# Designing a helical minibinder against XkdN

How do you cover an oily patch of protein when its edges are charged? That was the problem posed by this site on XkdN, where leucine, valine and phenylalanine side chains lay among aspartates, glutamates and an arginine. Burying hydrocarbon is generally favorable, but burying a charge without a partner is costly.

The target sequence: MSMNENMSEEQILDQLFEAAERLPEENVRIQRLDLLLTLRGLTSSKVDQIRERCTIRKTVKGRTEEKVDTETFNALLISEATVKMNVRGLELSGWGDNRITGRMKLSGGEQAVRRMLLAGELDAVGDKVLELSGFGVEIEDLKN

The starting minibinder, 77 residues long: NVIAELQRELRRLRRRLRRILRERRAVKARLAAATGSSRSARRRRARDRRRYLQLLADAFFTQIDIDKVLRALARLS

Structure prediction before any mutation:
């Protein structure tokens, strides 16, 4: 008799939530750089965290104004979605790997993304992150 | 009532997300079809790329708002 036959409601929900948090991954190659990216979809919670990092707040007479730096947001999105990089056998943990940022004298992976990717490459990677996060495919399919 | 207001907001946000994704597809098609090396052609492509990145961010932001409304409805049920 397997222990799964006696799982509690909490255990069942925990397995469901773990499976839901195990978002899809996909490898994408940047041909120009001979660079393989392993991308993972982002949860709404992670995206909200990224948005907060990019939000500039100004207080004027007790009223707070918020403005999101969209270019930094998109670079952070790609940096956070990249869970592994490989270039000609060298495996890196991501855009924020010290072997990249330290050598390029950058403070974070989002700066490396902006420095190293061309506009078309940014578009393609952003598209894949959106797809892996479940937004574009599922919503478009509902309109049959 | 609060539930009805949240349900209206949810419908509004879902319509907004559909519009964002439609425009994103249209901009992608324009970028794929773009030709020419003139200054005006390059400027149009640059504007379209900036728009494309903005629409990506807008899609993620709209989904966050949808999730917040869904959580609020769940608390009231």
């Amino acid at each position: 008799m397997s222990m799964n036959e006696n799982m509690s409601e909490e255990q069942i929900l925990d397995q469901l939530f773990e499976a839901a948090e195990r978002l899809p991954e996909e490898n994408v190659r940047i041909q120009r750089l001979d660079l393989l990216l392993t991308l993972r979809g982002l949860t709404s919670s992670k995206v909200d965290q990224i948005r907060e990092r990019c939000t500039i707040r100004k207080t004027v007479k007790g009223r707070t104004e918020e403005k999101v730096d969209t270019e930094t947001f998109n670079a952070l999105l790609i940096s956070e979605a990249t869970v592994k990089m490989n270039v000609r056998g060298l495996e890196l943990s991501g855009w924020g790997d010290n072997r990249i940022t330290g050598r390029m004298k950058l403070s974070g992976g989002e700066q490396a993304v902006r420095r190293m990717l061309l506009a078309g490459e940014l578009d393609a990677v952003g598209d894949k992150v959106l797809e892996l996060s479940g937004f574009g495919v599922e919503i478009e399919d509902l309109k049959n | 009532n609060v539930i009805a207001e949240l349900q209206r907001e949810l419908r509004r946000l879902r319509r907004r997300l559909r519009r964002i994704l439609r425009e994103r597809r249209a901009v992608k098609a324009r970028l794929a079809a773009a030709t020419g090396s003139s200054r005006s052609a390059r400027r149009r492509r640059a504007r379209d790329r900036r728009r494309y990145l903005q629409l990506l961010a807008d899609a993620f932001f709209t989904q966050i708002d949808i999730d917040k409304v869904l959580r609020a409805l769940a608390r009231l049920s």

All structures and outcomes here were computed, and none was confirmed by experiment.

The binder met the target with two helices. The second lay across the nonpolar patch, while the first reached toward the target's Asp127 and Leu130. Each variant was made from the best design so far, the current lead, and compared with it.

## L53I and F60Y

We began on the binder's second helix, where Leu53 touched the target's Asn74 and Phe60 sat among the target's Val47, Phe73, Leu77, Val129, Leu130, Ser133 and Phe135. The variant scored far below the starting design, and its placement was uncertain. Tyrosine may have pushed a hydroxyl into a greasy pocket, though the branching of isoleucine could also have contributed.

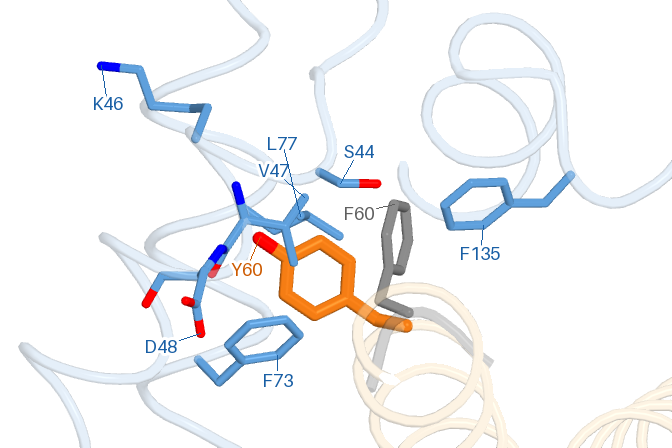
F60Y, overlaid on the earlier pose near target Val47, Phe73, Leu77 and Phe135, with the old side chain gray, the new one orange and target residues blue. These views use one predicted model apiece and draw its polar contacts as dashes; the text goes by what most predictions agree on, which may be fewer bonds.

## R25H, Y52K and L56W

The binder's Arg25 formed a salt bridge with target Glu140. Its Tyr52 touched target Asp123 and hydrogen-bonded to Asp127, and its Leu56 rested against target Leu77, Gly126 and Leu130. The calculation disfavored this variant and gave no reliable binding mode. Tryptophan may have been too bulky, but the three effects could not be separated.

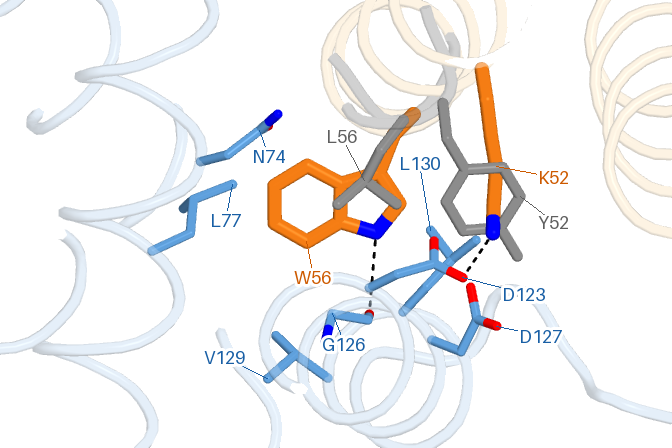
L56W and Y52K, with target Leu77, Asp123, Asp127 and Leu130.

## R24Y

On the binder's first helix, Arg24 paired with target Asp127 and leaned on Leu130. With tyrosine there, the design scored about level with the current lead, which stayed in place. The hydroxyl hydrogen-bonded to Asp127, and the contact with Leu130 survived. Apparently a neutral donor could serve this carboxylate about as well as a positive charge.

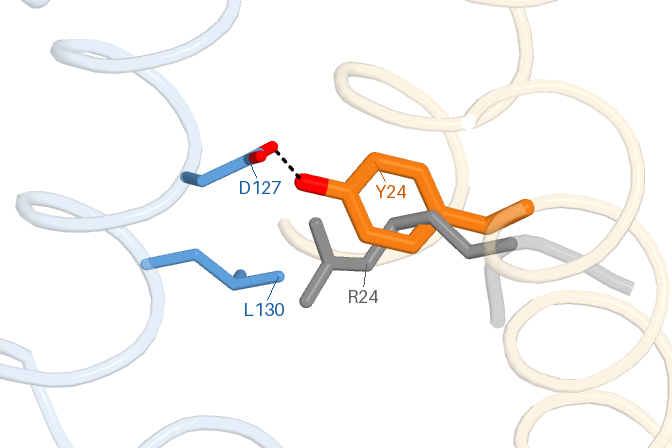
R24Y beside target Asp127 and Leu130.

## I64V

The binder's Ile64 lay against target Val47, Asp48 and Arg51. Removing one carbon was favored by the calculation, and this variant became the current lead. Valine kept Val47 and Asp48, let go of Arg51 and picked up the target's Ser44. The smaller side chain may have fitted this partly polar edge more comfortably.

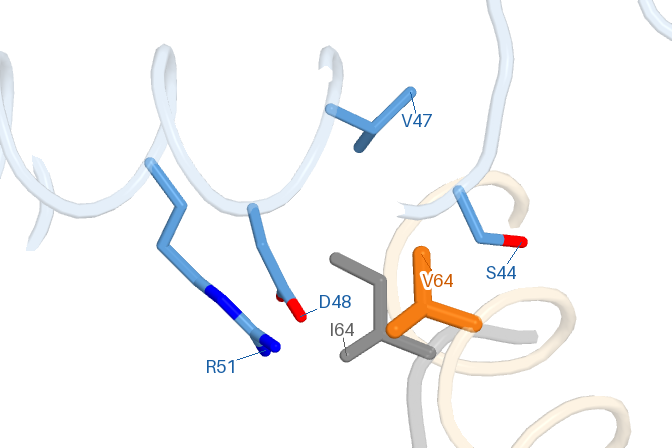
I64V among target Ser44, Val47, Asp48 and Arg51.

## F60T

In the current lead, the binder's Phe60 contacted target Val47, Phe73, Leu77, Val129 and Leu130. The threonine variant scored far below it. Threonine reached only the target's Phe135. Since this was a single substitution, the loss belonged to position 60, probably because a short, polar side chain left the pocket empty.

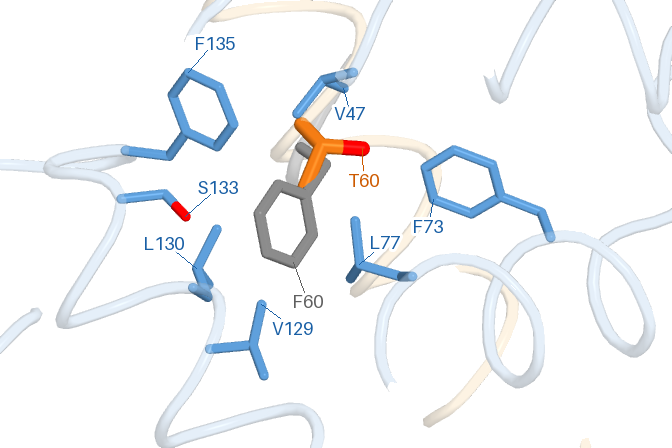
F60T, with target Val47, Phe73, Leu77, Leu130 and Phe135.

## D65F, D67Q and K68R

Further along the binder, Asp65 grazed target Arg51, Asp67 hydrogen-bonded to target Ser44, and Lys68 bridged to target Asp48 while sitting near the like charge of Arg51. Changing all three was strongly disfavored, and no dependable pose emerged. Removing two acids near a target arginine may have upset the local charge balance.

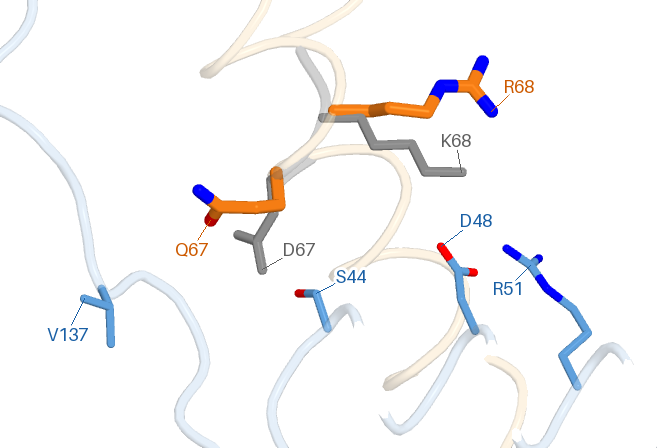
K68R and D67Q, overlaid on the earlier pose near target Ser44, Asp48 and Arg51.

## Q54I, L56I and F61M

Here the binder's Gln54 hydrogen-bonded to target Thr70, Leu56 met target Leu77, Gly126 and Leu130, and Phe61 lay against target Arg51, Val68 and Phe73. The result fell far below the current lead, with the binder's position unresolved. Isoleucine cannot make glutamine's hydrogen bond and branches closer to the backbone than leucine, but no single cause could be assigned.

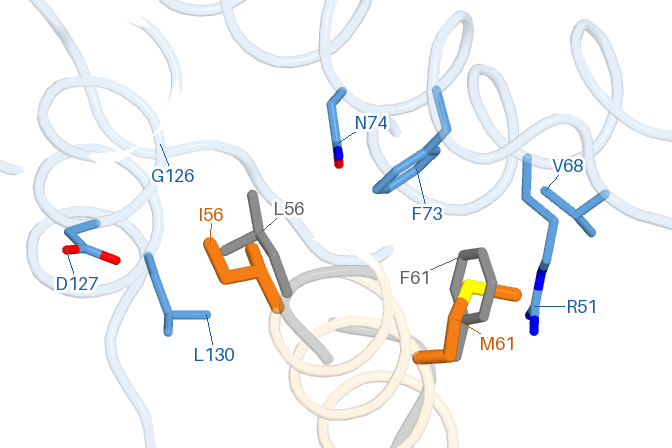
L56I and F61M, overlaid on the earlier pose near target Arg51, Val68, Phe73 and Leu130.

## R24K and R71T

The binder's Arg24 held its salt bridge to target Asp127, whereas its Arg71 had no lasting partner. This pair scored above the current lead and replaced it. Lysine kept the bridge, and threonine made no consistent contact. Elsewhere, the binder's Lys68 was no longer close to target Arg51, which may have eased repulsion, but the contacts offered no clear explanation.

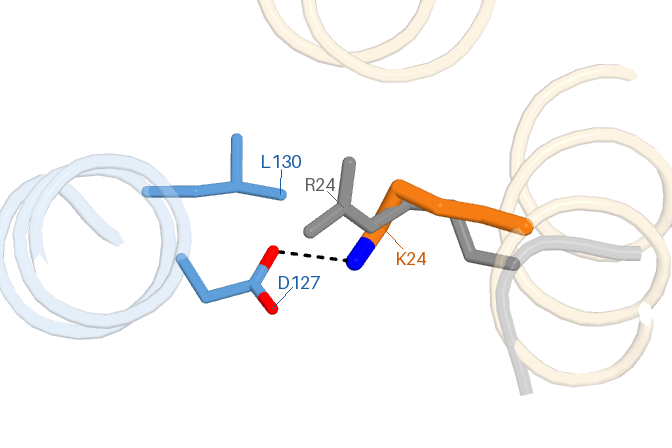
R24K beside target Asp127 and Leu130.

## K24Y, K28M and Y52A

Three binder residues now converged on the target's Asp127: Lys24 and Lys28 through salt bridges, and Tyr52, which also touched Asp123, through a hydrogen bond. The calculation favored replacing them, and all three substitutions were carried forward.

Tyr24 hydrogen-bonded to Asp127 and lay against target Leu130, Met28 covered Asp123 and Asp127, and Ala52 made no regular contact. Perhaps one donor with nonpolar neighbors suited this spot better than a crowd of polar groups. Tyrosine at 24 had made little difference on its own earlier, so the credit stayed with the combination.

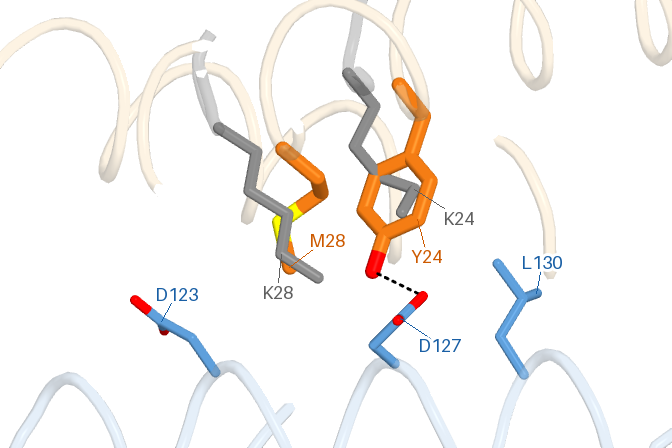
K24Y and K28M, with target Asp123, Asp127 and Leu130.

## F60V

The binder's Phe60 still occupied the pocket between target Val47, Phe73, Leu77, Val129, Leu130, Ser133 and Phe135. Valine in its place scored far below the current lead. It touched only Leu130 and Phe135, the binder shifted, and its Tyr24 lost both Asp127 and Leu130. Being nonpolar was evidently not enough; the pocket seemed to need the ring's size and reach.

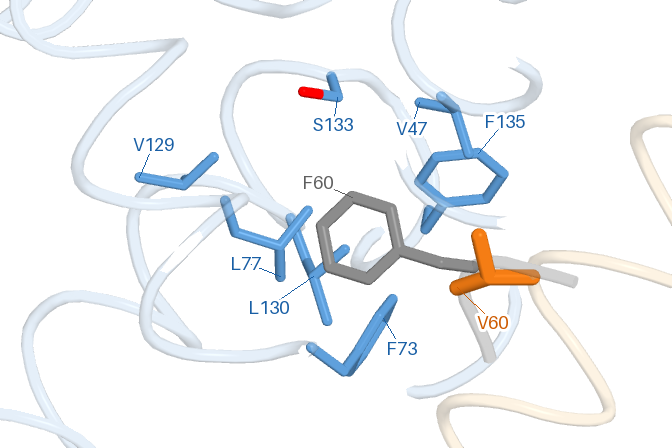
F60V, with target Val47, Phe73, Leu77, Leu130 and Phe135.

## I20T

The binder's Ile20, on the first helix, had no persistent contact with the target. The calculation was indifferent to this substitution, and it was not kept. Threonine found no partner either, as one might expect away from the interface.

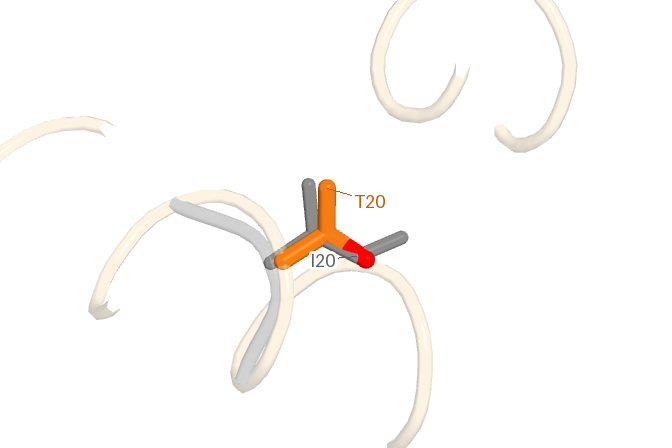
I20T, with no target residue near enough to draw.

## N1S

Asn1, at the binder's very tip, also had no regular partner. The variant scored about the same as the current lead and was set aside. Serine stayed clear of the target, and a new contact between binder Ala59 and target Phe135 brought no evident benefit.

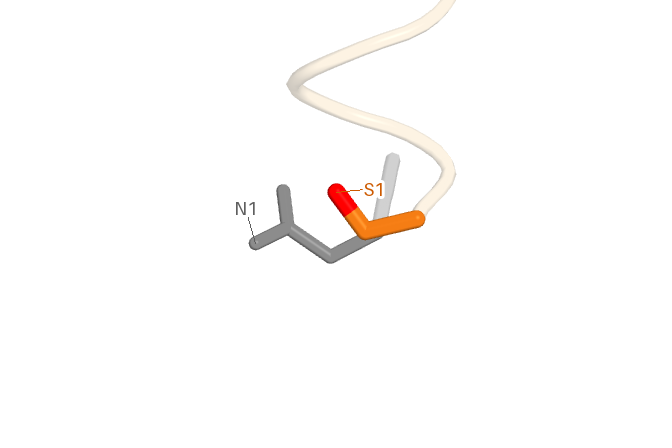
N1S, with no target residue within drawing range.

## R49K, L56W and Q63V

The binder's Arg49 bridged target Glu71 and Asp123 and touched Ala119. Its Leu56 met target Leu130, and its Gln63 met target Phe135. This variant was heavily disfavored and could not be placed with any certainty. Tryptophan at 56 had now appeared in two disfavored variants, which suggested crowding, although lysine might also have failed to span both acids.

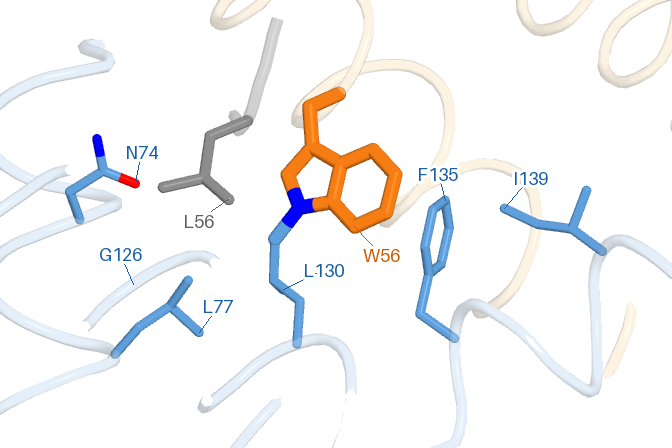
L56W, with target Leu77, Gly126, Leu130 and Phe135.

## M28R and F61M

The binder's Met28 lay over target Asp123 and Asp127, and its Phe61 touched target Val47, Arg51, Val68 and Phe73. The two substitutions came out roughly even with the current lead and were not adopted. Arg28 bridged to Asp127 and hydrogen-bonded to the backbone of Asp123, while Met61 kept its predecessor's partners except Val47. Methionine thus seemed an adequate stand-in for this ring, unless a gain at 28 masked a loss.

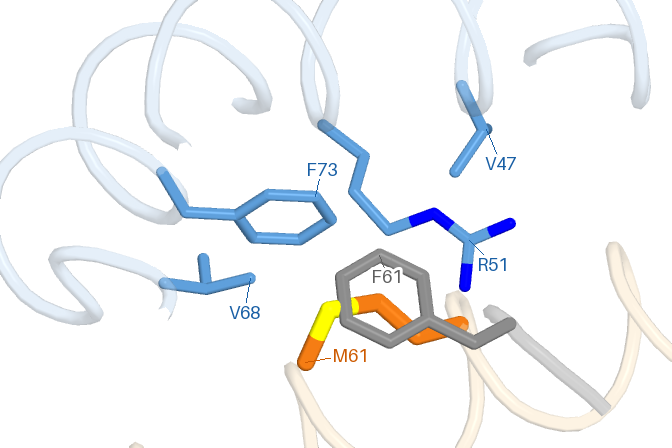
F61M among target Val47, Arg51, Val68 and Phe73.

## L17F, L53V and F60L

The binder's Leu17 just brushed target Gly136, Leu53 touched target Glu71 and Asn74, and Phe60 filled its nonpolar pocket. Together these substitutions scored far below the current lead. Phe17 reached target Phe135 and Ile139, and Val53 met target Thr70 and Asn74. Leu60 retained much of the pocket but lost target Val129 and Ser133. Given the single substitutions at 60, incomplete filling was the likeliest cause, though it was not isolated here.

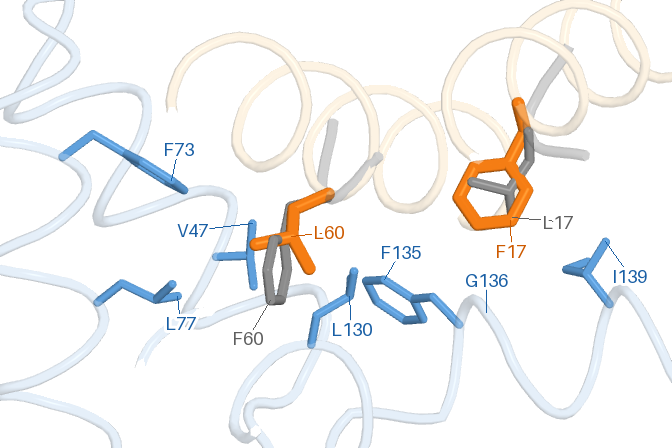
F60L and L17F, with target Val47, Phe73, Leu77, Phe135 and Ile139.

## N1S and L53Q

The binder's Asn1 was free of the target, while Leu53 rested against target Glu71 and Asn74. This variant was neither favored nor disfavored, so the current lead stood. Gln53 made a hydrogen bond involving the backbone with Asn74, and binder Gln54 made one with target Thr70. Polar contacts seemed to offset the lost packing.

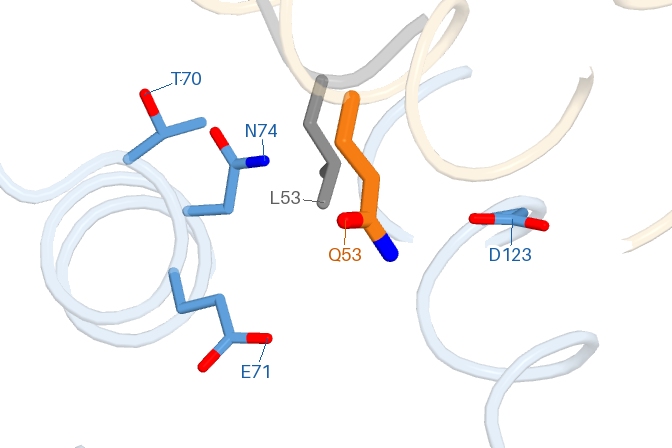
L53Q, with target Thr70, Glu71, Asn74 and Asp123.

## R18Q and F61H

The binder's Arg18 formed a salt bridge with target Glu138, and Phe61 contacted target Val47, Arg51, Val68 and Phe73. The variant scored below the current lead. Gln18 had no stable partner, and His61 kept Arg51 and Phe73 but lost both valines. Either the missing bridge or the smaller, more polar ring could have been responsible.

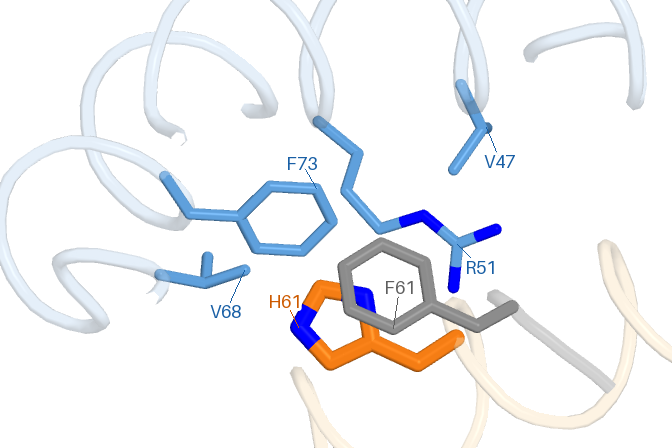
F61H among target Val47, Arg51, Val68 and Phe73.

## I20T and L53Q

This variant changed the binder's Ile20, which lacked a target partner, and Leu53, which touched target Glu71 and Asn74. It scored on a par with the current lead and was not retained. Thr20 remained out of contact, and Gln53 again hydrogen-bonded with Asn74, consistent with a tolerant, polar edge.

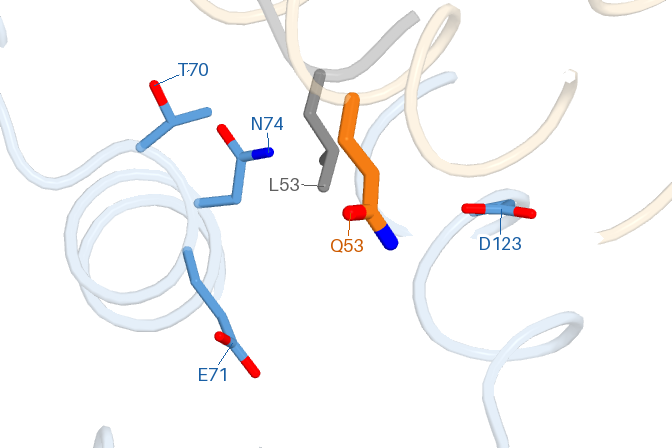
L53Q beside target Thr70, Glu71 and Asn74.

## S40R and L53Q

The binder's Ser40 made no sustained contact, and Leu53 lay against target Glu71 and Asn74 as before. The calculation saw no real difference, leaving the current lead unchanged. Gln53 repeated its hydrogen bond with Asn74, while Arg40 found no partner, so its added charge presumably had little to contribute.

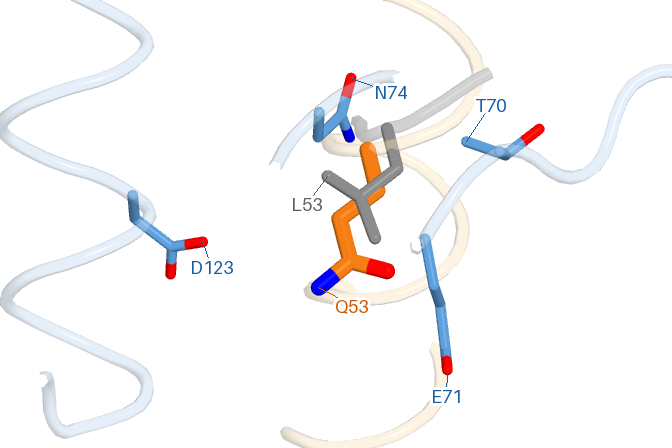
L53Q near target Glu71, Asn74 and Asp123.

## The resulting design

The best design overall was the one that emerged from K24Y, K28M and Y52A. Relative to the start it carried R24Y, K28M, Y52A, I64V and R71T. It scored far above the starting design, and its interface was predicted with confidence.

Its sequence: NVIAELQRELRRLRRRLRRILREYRAVMARLAAATGSSRSARRRRARDRRRALQLLADAFFTQVDIDKVLTALARLS

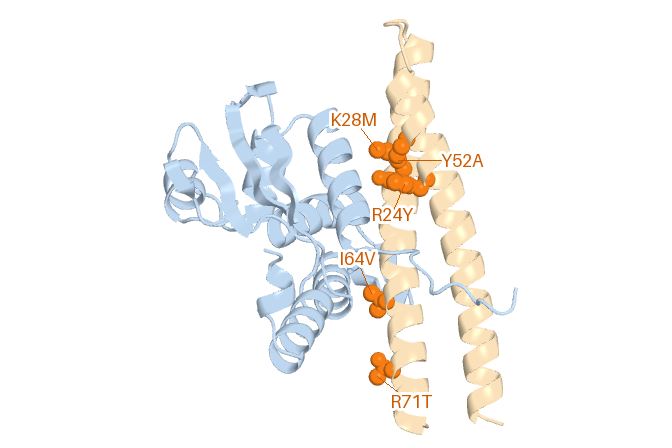
The final complex, with the target pale blue, the binder pale orange and the side chains that differ from the start as orange spheres.

## What XkdN wants from a binder

Above all, the predictions favored phenylalanine at binder position 60, filling the pocket around target Val47, Phe73, Leu77, Val129, Leu130 and Phe135. Beside it, they supported leucine at 56, a sizable nonpolar residue such as phenylalanine or methionine at 61, and valine over isoleucine at 64.

At the target's Asp123 and Asp127, the favored combination was tyrosine at 24, methionine at 28 and alanine at 52, although arginine at 28 was tolerated alongside methionine at 61. The best design also kept binder Arg18 on target Glu138, Arg49 between target Glu71 and Asp123, Asp67 on target Ser44 and Lys68 on target Asp48, though none was tested alone. Position 53 accepted leucine or glutamine, and the substitutions at 1, 20 and 40 made little difference.

What the predictions argued against most clearly was shrinking the side chain at 60. Tyrosine there, tryptophan or isoleucine at 56, and histidine at 61 also warrant caution, though each was disfavored only in company with other substitutions.